Researcher: A loop glutamate stands out on this target, the antibiotic biosynthesis monooxygenase from Sphingobacterium, because both chains of our antibody Fv close around it.

The target sequence is: MKIITRIWHGITKKEDADAYLNYLFDTGIKDYRSIKGNLSTKVLRRIDHDICHFMAITEWDSVNSIQEFAGETFEKARYYKEDKKYLLEFEEYVTHFETYVID

The starting Fv is: VH: QVQLVQSGAEVKKPGASVKVSCKGSGYDFEEYDMHWVRQAPGQRLEWIGEIEPIIDLIKYNQKFKGRVTLTVDISASTAYMELSSLRSEDTAVYYCARNTGKALMAIWGQGTLVTVSS VL: DVVMTQSPLSLPVTPGEPASISCRSSQSVVTIFGASRVNWYLQKPGQSPQLLIYGASKRASGVPDRFSGSGSGTDFTLKISRVEAEDVGVYYCMQHLFEPYTFGQGTKVEIK

Predicted starting complex, target first:
Amino acid sequence: MKIITRIWHGITKKEDADAYLNYLFDTGIKDYRSIKGNLSTKVLRRIDHDICHFMAITEWDSVNSIQEFAGETFEKARYYKEDKKYLLEFEEYVTHFETYVID
Amino acid sequence: QVQLVQSGAEVKKPGASVKVSCKGSGYDFEEYDMHWVRQAPGQRLEWIGEIEPIIDLIKYNQKFKGRVTLTVDISASTAYMELSSLRSEDTAVYYCARNTGKALMAIWGQGTLVTVSS
Amino acid sequence: DVVMTQSPLSLPVTPGEPASISCRSSQSVVTIFGASRVNWYLQKPGQSPQLLIYGASKRASGVPDRFSGSGSGTDFTLKISRVEAEDVGVYYCMQHLFEPYTFGQGTKVEIK
Repeated sequence: MKIITRIWHGITKKEDADAYLNYLFDTGIKDYRSIKGNLSTKVLRRIDHDICHFMAITEWDSVNSIQEFAGETFEKARYYKEDKKYLLEFEEYVTHFETYVID
Repeated sequence: QVQLVQSGAEVKKPGASVKVSCKGSGYDFEEYDMHWVRQAPGQRLEWIGEIEPIIDLIKYNQKFKGRVTLTVDISASTAYMELSSLRSEDTAVYYCARNTGKALMAIWGQGTLVTVSS
Repeated sequence: DVVMTQSPLSLPVTPGEPASISCRSSQSVVTIFGASRVNWYLQKPGQSPQLLIYGASKRASGVPDRFSGSGSGTDFTLKISRVEAEDVGVYYCMQHLFEPYTFGQGTKVEIK
């Protein structure tokens, strides 16, 4: 089984860090986990001075499973309605990687 | 029911501009990207551009650069395509087309005929 | 720009018989993860285009299973296993891997 890792990055103001994390749980994370081919979901957060970095690191069993979340053009980031209230920038694309698991 | 309803036919003279509207209903308008496509009489479909409302990202077919402007009015659930410096070869039916969660340009408006004649 | 070339451009068919339409791209329109960026549309007389196939082989919602798509790389095919009268119109392939997104010339399917 070829595992594909999808990585999204975003930034918010420091004061929005908790609100945005909750929003991610209600939107992107909820939707990731609803898809059978989503093998894992991790959200990373780091506060750096006045901003907060977020990363969503997800593993998938196939491109087809990613497309259930992101549609045909799966390399484009999927944004939710209130992302524009929190995000300071909008990366158009997310990155995808072949994954090699080392036990 | 998801619908895209476009503004009515337009007749223009060369050098003028036209602004075509596309009103979406039955869905959360800003969550889906909107494309514009045209079809001249007897010709193939031609992609004009795309607008992503949430992030205000706009992509244009370079063939139309400087003459086309894509905008949205989220509160009115309406997308607009404005084409300036019209020429007779711009005579075409102009379509808006929306992605779904799965497929690109899956739901289409009814089309707007723009006729450019001297 | 990626050129999409359809064959044939005109396809008269007898109802109940199969039909096959070819689409060739001037360069590969498959991502490095193997996802094909080819869609097929039908434009019935006097109507807007409607999506039939996306991702080269996936049927859009509500599309009858007599329609199927296949292909990879630069060569793509739409098949209708048994043509019905309601299938008349112009069929277009489209690639959307490279901007600008481009369509084929169209294949006019009509009852002979």

Modeller: That is E72. Numbering is sequential along each chain, and residues not marked heavy or light belong to the target. Every structure here is computed, and each verdict on binding is a prediction drawn from the modelled interface, not a measurement. Each design is made from, and compared with, the best so far, which we call the reference.

Researcher: What about heavy I to Y at position 54, with K to V at position 59?

Modeller: The pair is predicted to impair binding. Heavy I54 rests against Y79 and Y80; the tyrosine keeps Y79, reaches K84 and F90, and hydrogen-bonds to target backbone. Heavy V59, however, gives up the lysine's salt bridge to E92 and hydrogen bond to Y93, which may outweigh those additions.

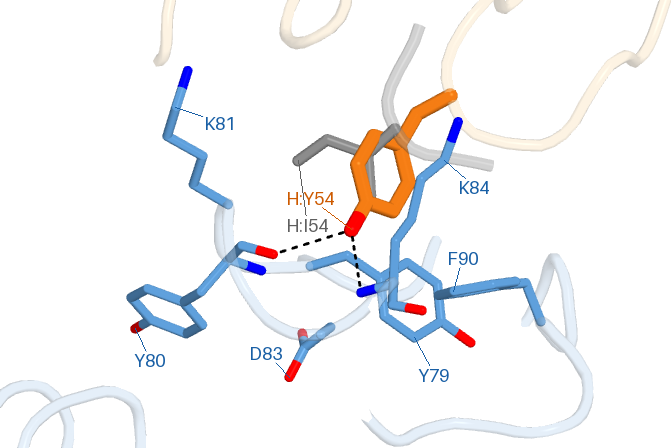
Heavy I to Y at position 54, with the old side chain gray, the new one orange, and target residues including Y79, Y80 and K84 blue. The close-ups each come from a single predicted structure, whose polar contacts are dashed; the discussion ignores those that don't recur across predictions.

Researcher: Light N to D at position 39, with Y to F at position 54?

Modeller: That is predicted to be harmless, and the reference stays. Either ring at light 54 lies against E72. Light D39 replaces a hydrogen bond to E72 with a nearby like charge, while heavy D33 loses K76 and heavy L104 loses E72. The contacts don't explain why this is tolerated.

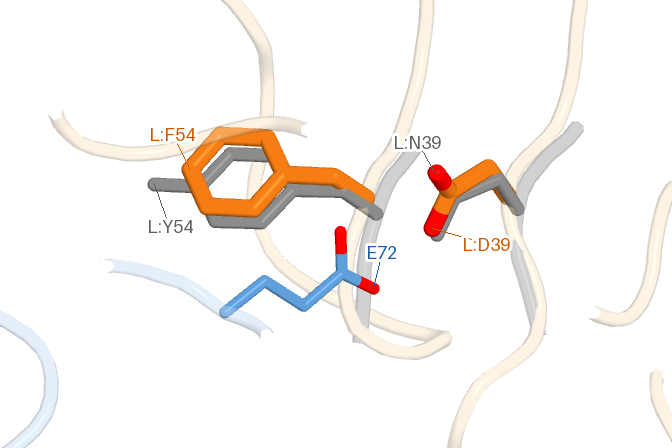
Light N to D at position 39 and Y to F at position 54, beside E72.

Researcher: Heavy D to E at position 33?

Modeller: Predicted binding is about the same, so the swap isn't kept. Both acids form a salt bridge with K76, which suggests that either length can reach it.

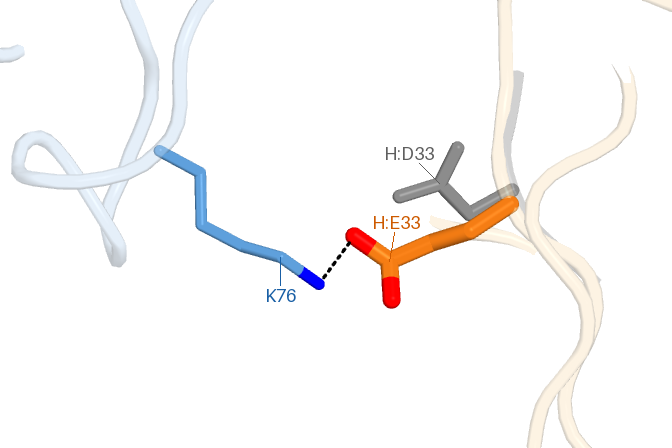
Heavy D to E at position 33, beside K76.

Researcher: Heavy E to D at position 30 and I to Y at position 55, plus light F to Y at position 33?

Modeller: A large predicted loss. In the reference, heavy E30 pairs with K84, heavy I55 touches Y79 and F90, and light F33 nestles among I4, V63, F74, H96 and F97. The variant can't be placed reliably on the target, so its contacts are unknown and no single swap can be blamed.

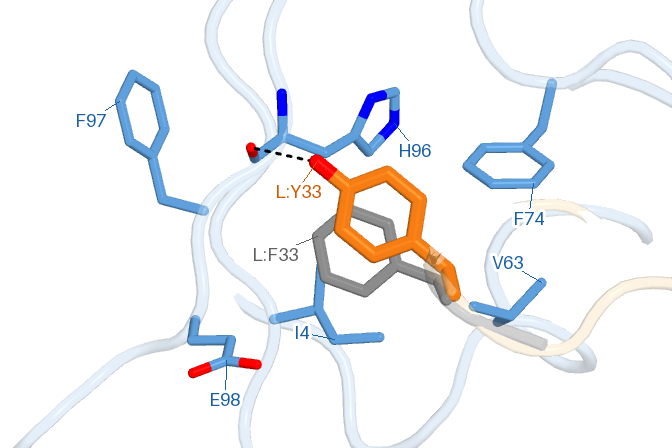
Light F to Y at position 33, with I4, V63, F74 and F97.

Researcher: Heavy E to N at position 52, plus light T to S at position 31 and F to D at position 33?

Modeller: This is predicted to be very harmful, again without a trustworthy bound structure. The swaps remove heavy E52's charge beside K76, trim light T31, which only grazes F74, and replace light F33's ring with an acid. Burying charge in that largely hydrophobic patch is plausibly costly, though it isn't tested alone.

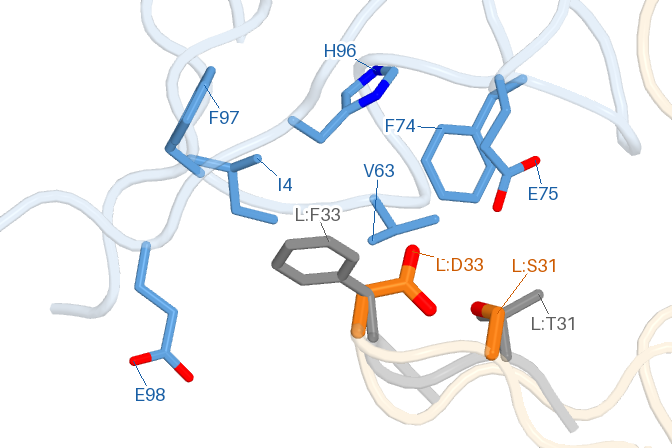
Light F to D at position 33 and T to S at position 31, with I4, F74, E75 and F97.

Researcher: Light R to K at position 37?

Modeller: The modelled interaction gets stronger, and this becomes the reference. Lysine keeps arginine's salt bridge to E75 and hydrogen bond to the E72 backbone. Contact with T73 goes, as does heavy D33's bridge to K76. The slimmer cation may fit this loop better, but the contacts don't establish why.

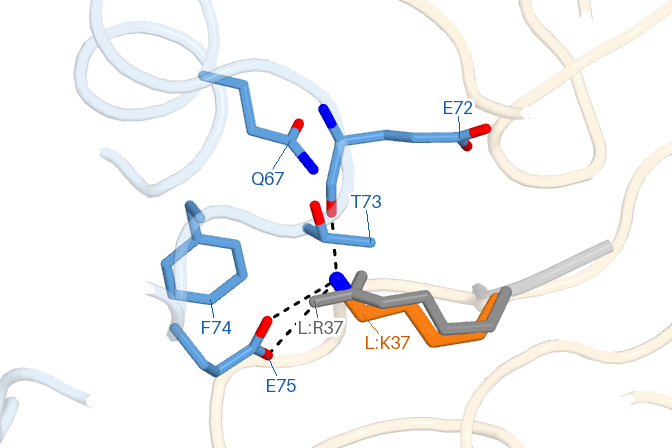
Light R to K at position 37, with E72, T73 and E75.

Researcher: Heavy E to D at position 50, with I to W at position 55?

Modeller: Together they are predicted to impair binding severely. Tryptophan keeps isoleucine's Y79 and F90 contacts and adds K84, L87 and E89. But heavy positions 50 and 52 both lose their bridges to K76, although heavy D33 regains its own. The shorter acid may fall short, or the bulky ring may shift the loop.

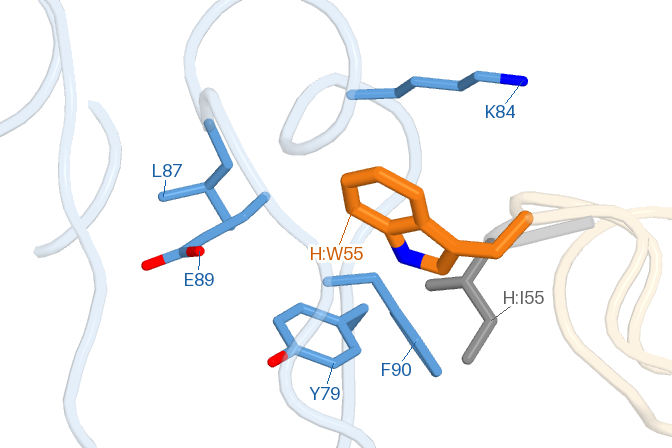
Heavy I to W at position 55, with Y79, L87 and F90.

Researcher: Light F to W at position 33, with H to F at position 96?

Modeller: A predicted gain, and both swaps enter the reference. Light W33 covers I4, V63, target H96, F97 and E98, and recovers F74, which the previous reference's phenylalanine misses. Light F96 gives up a hydrogen bond to E72 but lies against both E72 and T73. Broader packing probably helps, though either swap could be responsible.

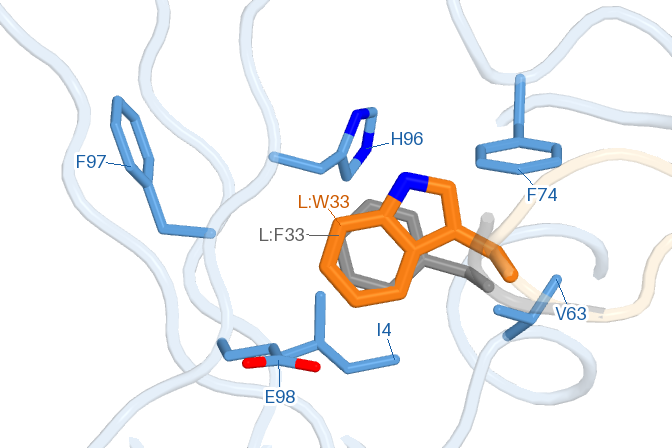
Light F to W at position 33, with I4, V63, F74 and F97.

Researcher: Heavy G to E at position 101?

Modeller: The modelled interaction hardly changes, and the reference stands. This position bonds to G71 backbone to backbone, which glutamate does too, and its side chain adds no contact.

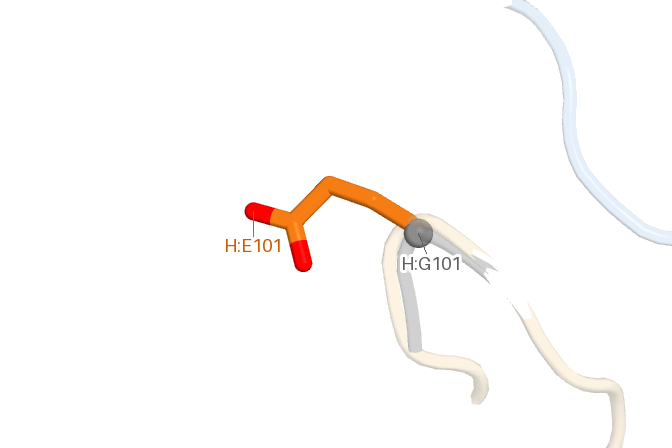
Heavy G to E at position 101, with no target residue near enough to draw.

Researcher: Heavy P to N at position 53, with I to L at position 54?

Modeller: They are predicted to be harmless, but aren't carried forward. Asparagine adds a backbone hydrogen bond with K84 where proline has no lasting contact. Leucine meets Y79 and Y80 as isoleucine does, so the two aliphatic side chains seem to do the same job.

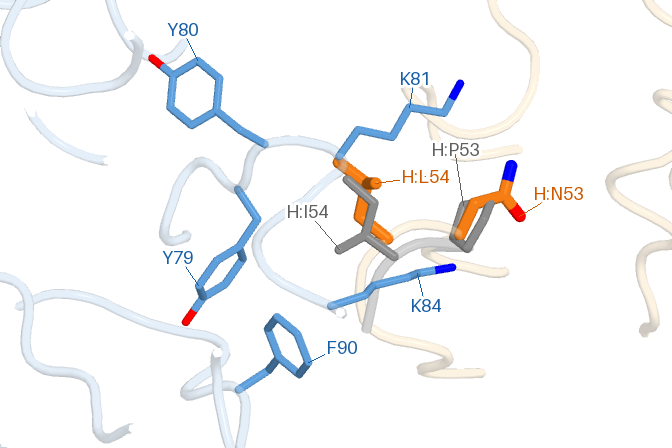
Heavy P to N at position 53 and I to L at position 54, with Y79, Y80 and K84.

Researcher: Heavy K to Y at position 59, with light G to K at position 55?

Modeller: The predicted loss is large, and no dependable arrangement of the complex emerges. Heavy K59 ordinarily engages E92 and Y93, while light G55's backbone bonds to E72. Losing the salt bridge or crowding E72 could each matter, but both are guesses.

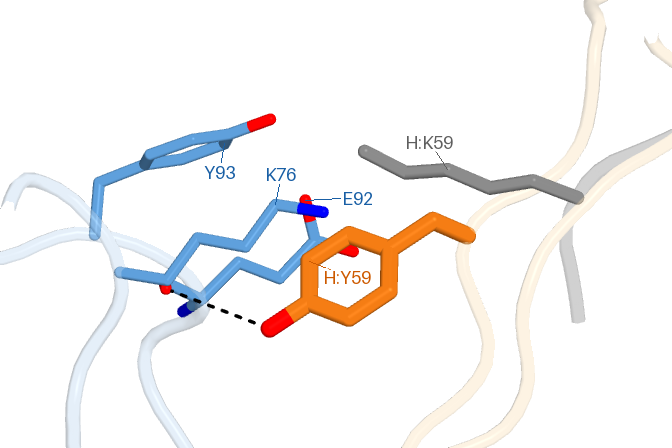
Heavy K to Y at position 59, with K76, E92 and Y93.

Researcher: Heavy E to I at position 52?

Modeller: Predicted binding stays level, leaving the reference in place. Although heavy E52 bridges to K76 in the starting design, it has no stable contact in this reference. Isoleucine only brushes K76 and E92, so apparently little is lost or gained.

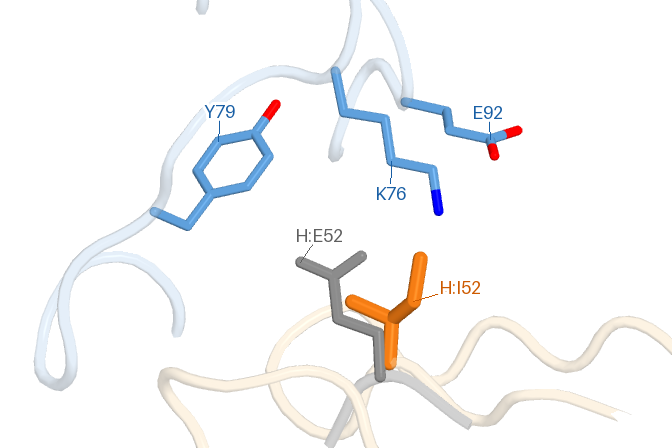
Heavy E to I at position 52, with K76, Y79 and E92.

Researcher: Light W to M at position 33, G to Q at position 55 and K to T at position 58?

Modeller: The modelled interaction gets much weaker. Of tryptophan's whole patch, methionine retains only I4. Threonine loses lysine's hydrogen bonds to N64 and Q67. Glutamine preserves the backbone bond to E72 and adds contact with Q67, which seemingly cannot compensate.

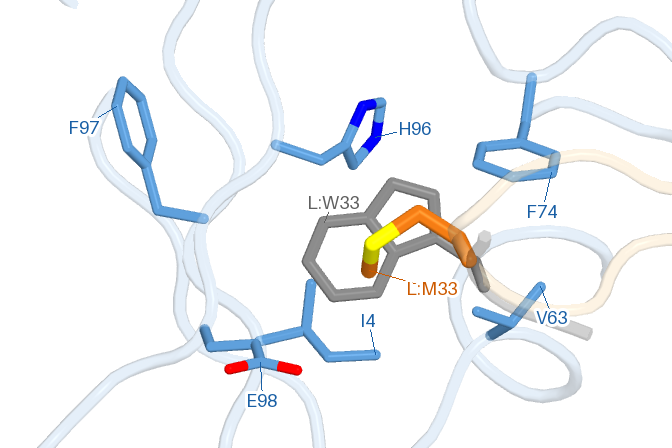
Light W to M at position 33, with I4, V63, F74 and F97.

Researcher: Heavy I to W at position 54 and L to N at position 57, plus light W to S at position 33?

Modeller: The combination is predicted to be very harmful. Heavy W54 extends beyond Y79 and Y80 to K81, K84 and F90, and heavy N57 trades packing against E92 for a hydrogen bond. But light S33 scarcely reaches the hydrophobic patch, and other contacts slip, including light K58's with N64. Emptying that patch is a likely contributor.

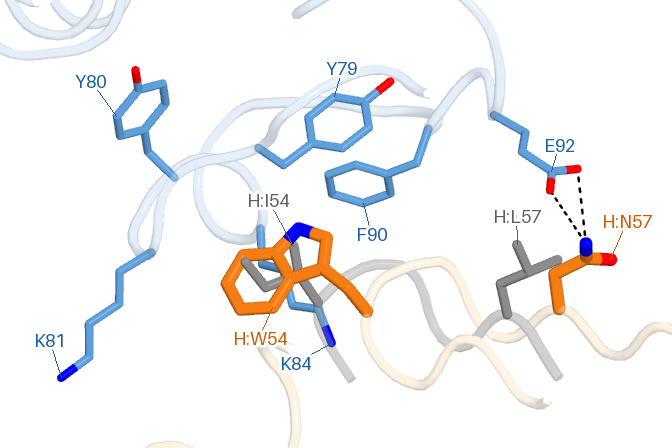
Heavy I to W at position 54 and L to N at position 57, with Y79, Y80, F90 and E92.

Researcher: Light T to N at position 31, I to D at position 32 and S to N at position 36?

Modeller: These are predicted to improve binding, making a new reference. Light N31 hydrogen-bonds to E75, which threonine merely skims. Light positions 32 and 36 have no persistent target contact before or after. The new bond is a plausible cause, though indirect effects from the other swaps remain possible.

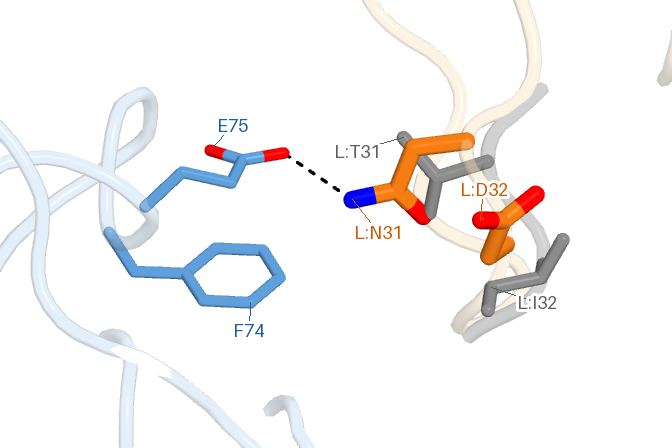
Light T to N at position 31 and I to D at position 32, with F74 and E75.

Researcher: Heavy L to K at position 104, with light K to S at position 58?

Modeller: That brings a large predicted loss. Heavy K104 keeps the backbone bond to E72 and adds a hydrogen bond to T73, but light F96 loses its T73 contact. Light S58 no longer reaches N64 or Q67. Shortening that side chain may be costly, as may disturbing the packing around T73.

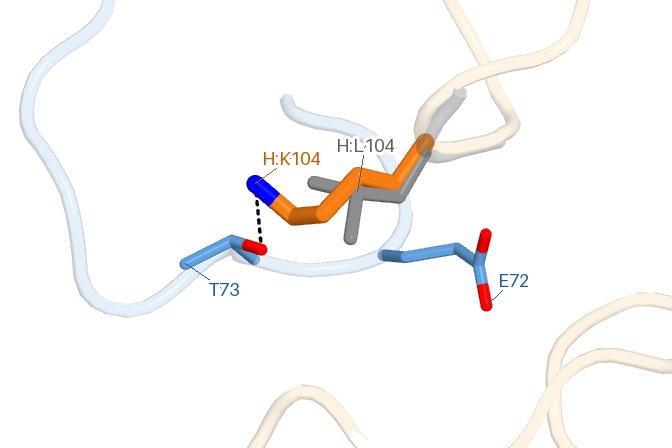
Heavy L to K at position 104, with E72 and T73.

Researcher: Which design is best overall?

Modeller: The one carrying light N31, D32, W33, N36, K37 and F96, with the heavy chain unchanged. Its predicted binding is far stronger than the start's, and its interface is modelled with confidence.

Its sequence is: VH: QVQLVQSGAEVKKPGASVKVSCKGSGYDFEEYDMHWVRQAPGQRLEWIGEIEPIIDLIKYNQKFKGRVTLTVDISASTAYMELSSLRSEDTAVYYCARNTGKALMAIWGQGTLVTVSS VL: DVVMTQSPLSLPVTPGEPASISCRSSQSVVNDWGANKVNWYLQKPGQSPQLLIYGASKRASGVPDRFSGSGSGTDFTLKISRVEAEDVGVYYCMQFLFEPYTFGQGTKVEIK

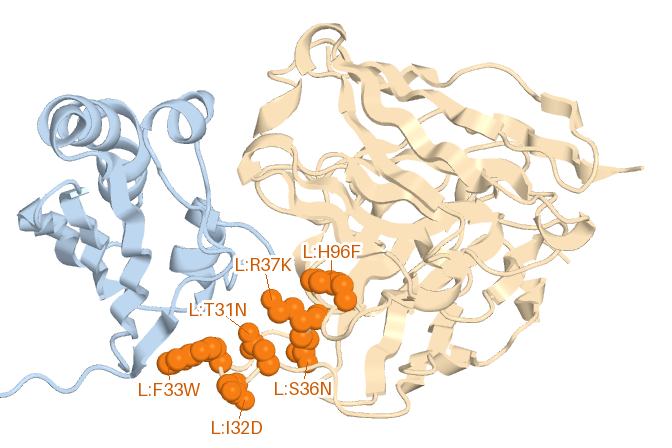
The whole final complex, with the target pale blue, the binder pale orange, and side chains that differ from the start as orange spheres.

Researcher: So what does this target want from a binder?

Modeller: The predictions favor a large aromatic at light 33, against I4, F74 and F97. Around E72, they favor rings at light 54 and 96, with backbone hydrogen bonds from light G55 and heavy K102 and L104. E75 is met by light N31 and light K37, the only improvement isolated by a single swap. Light K58 supplies a long hydrogen-bond donor for N64 and Q67.

On the heavy chain, they favor keeping complementary charges, with heavy E30 at K84, heavy E50 at K76 and heavy K59 at E92, and aliphatic side chains at heavy 54 and 55 against Y79. Heavy 33, 52 and 101 tolerate the swaps tried.

They disfavor designs that remove the ring at light 33, shorten light K58 or heavy E50, replace heavy K59, or put bulky aromatics at heavy 54 or 55. Those warnings all come from combined swaps, but they suggest that extra contact in one place rarely repays a lost anchor elsewhere.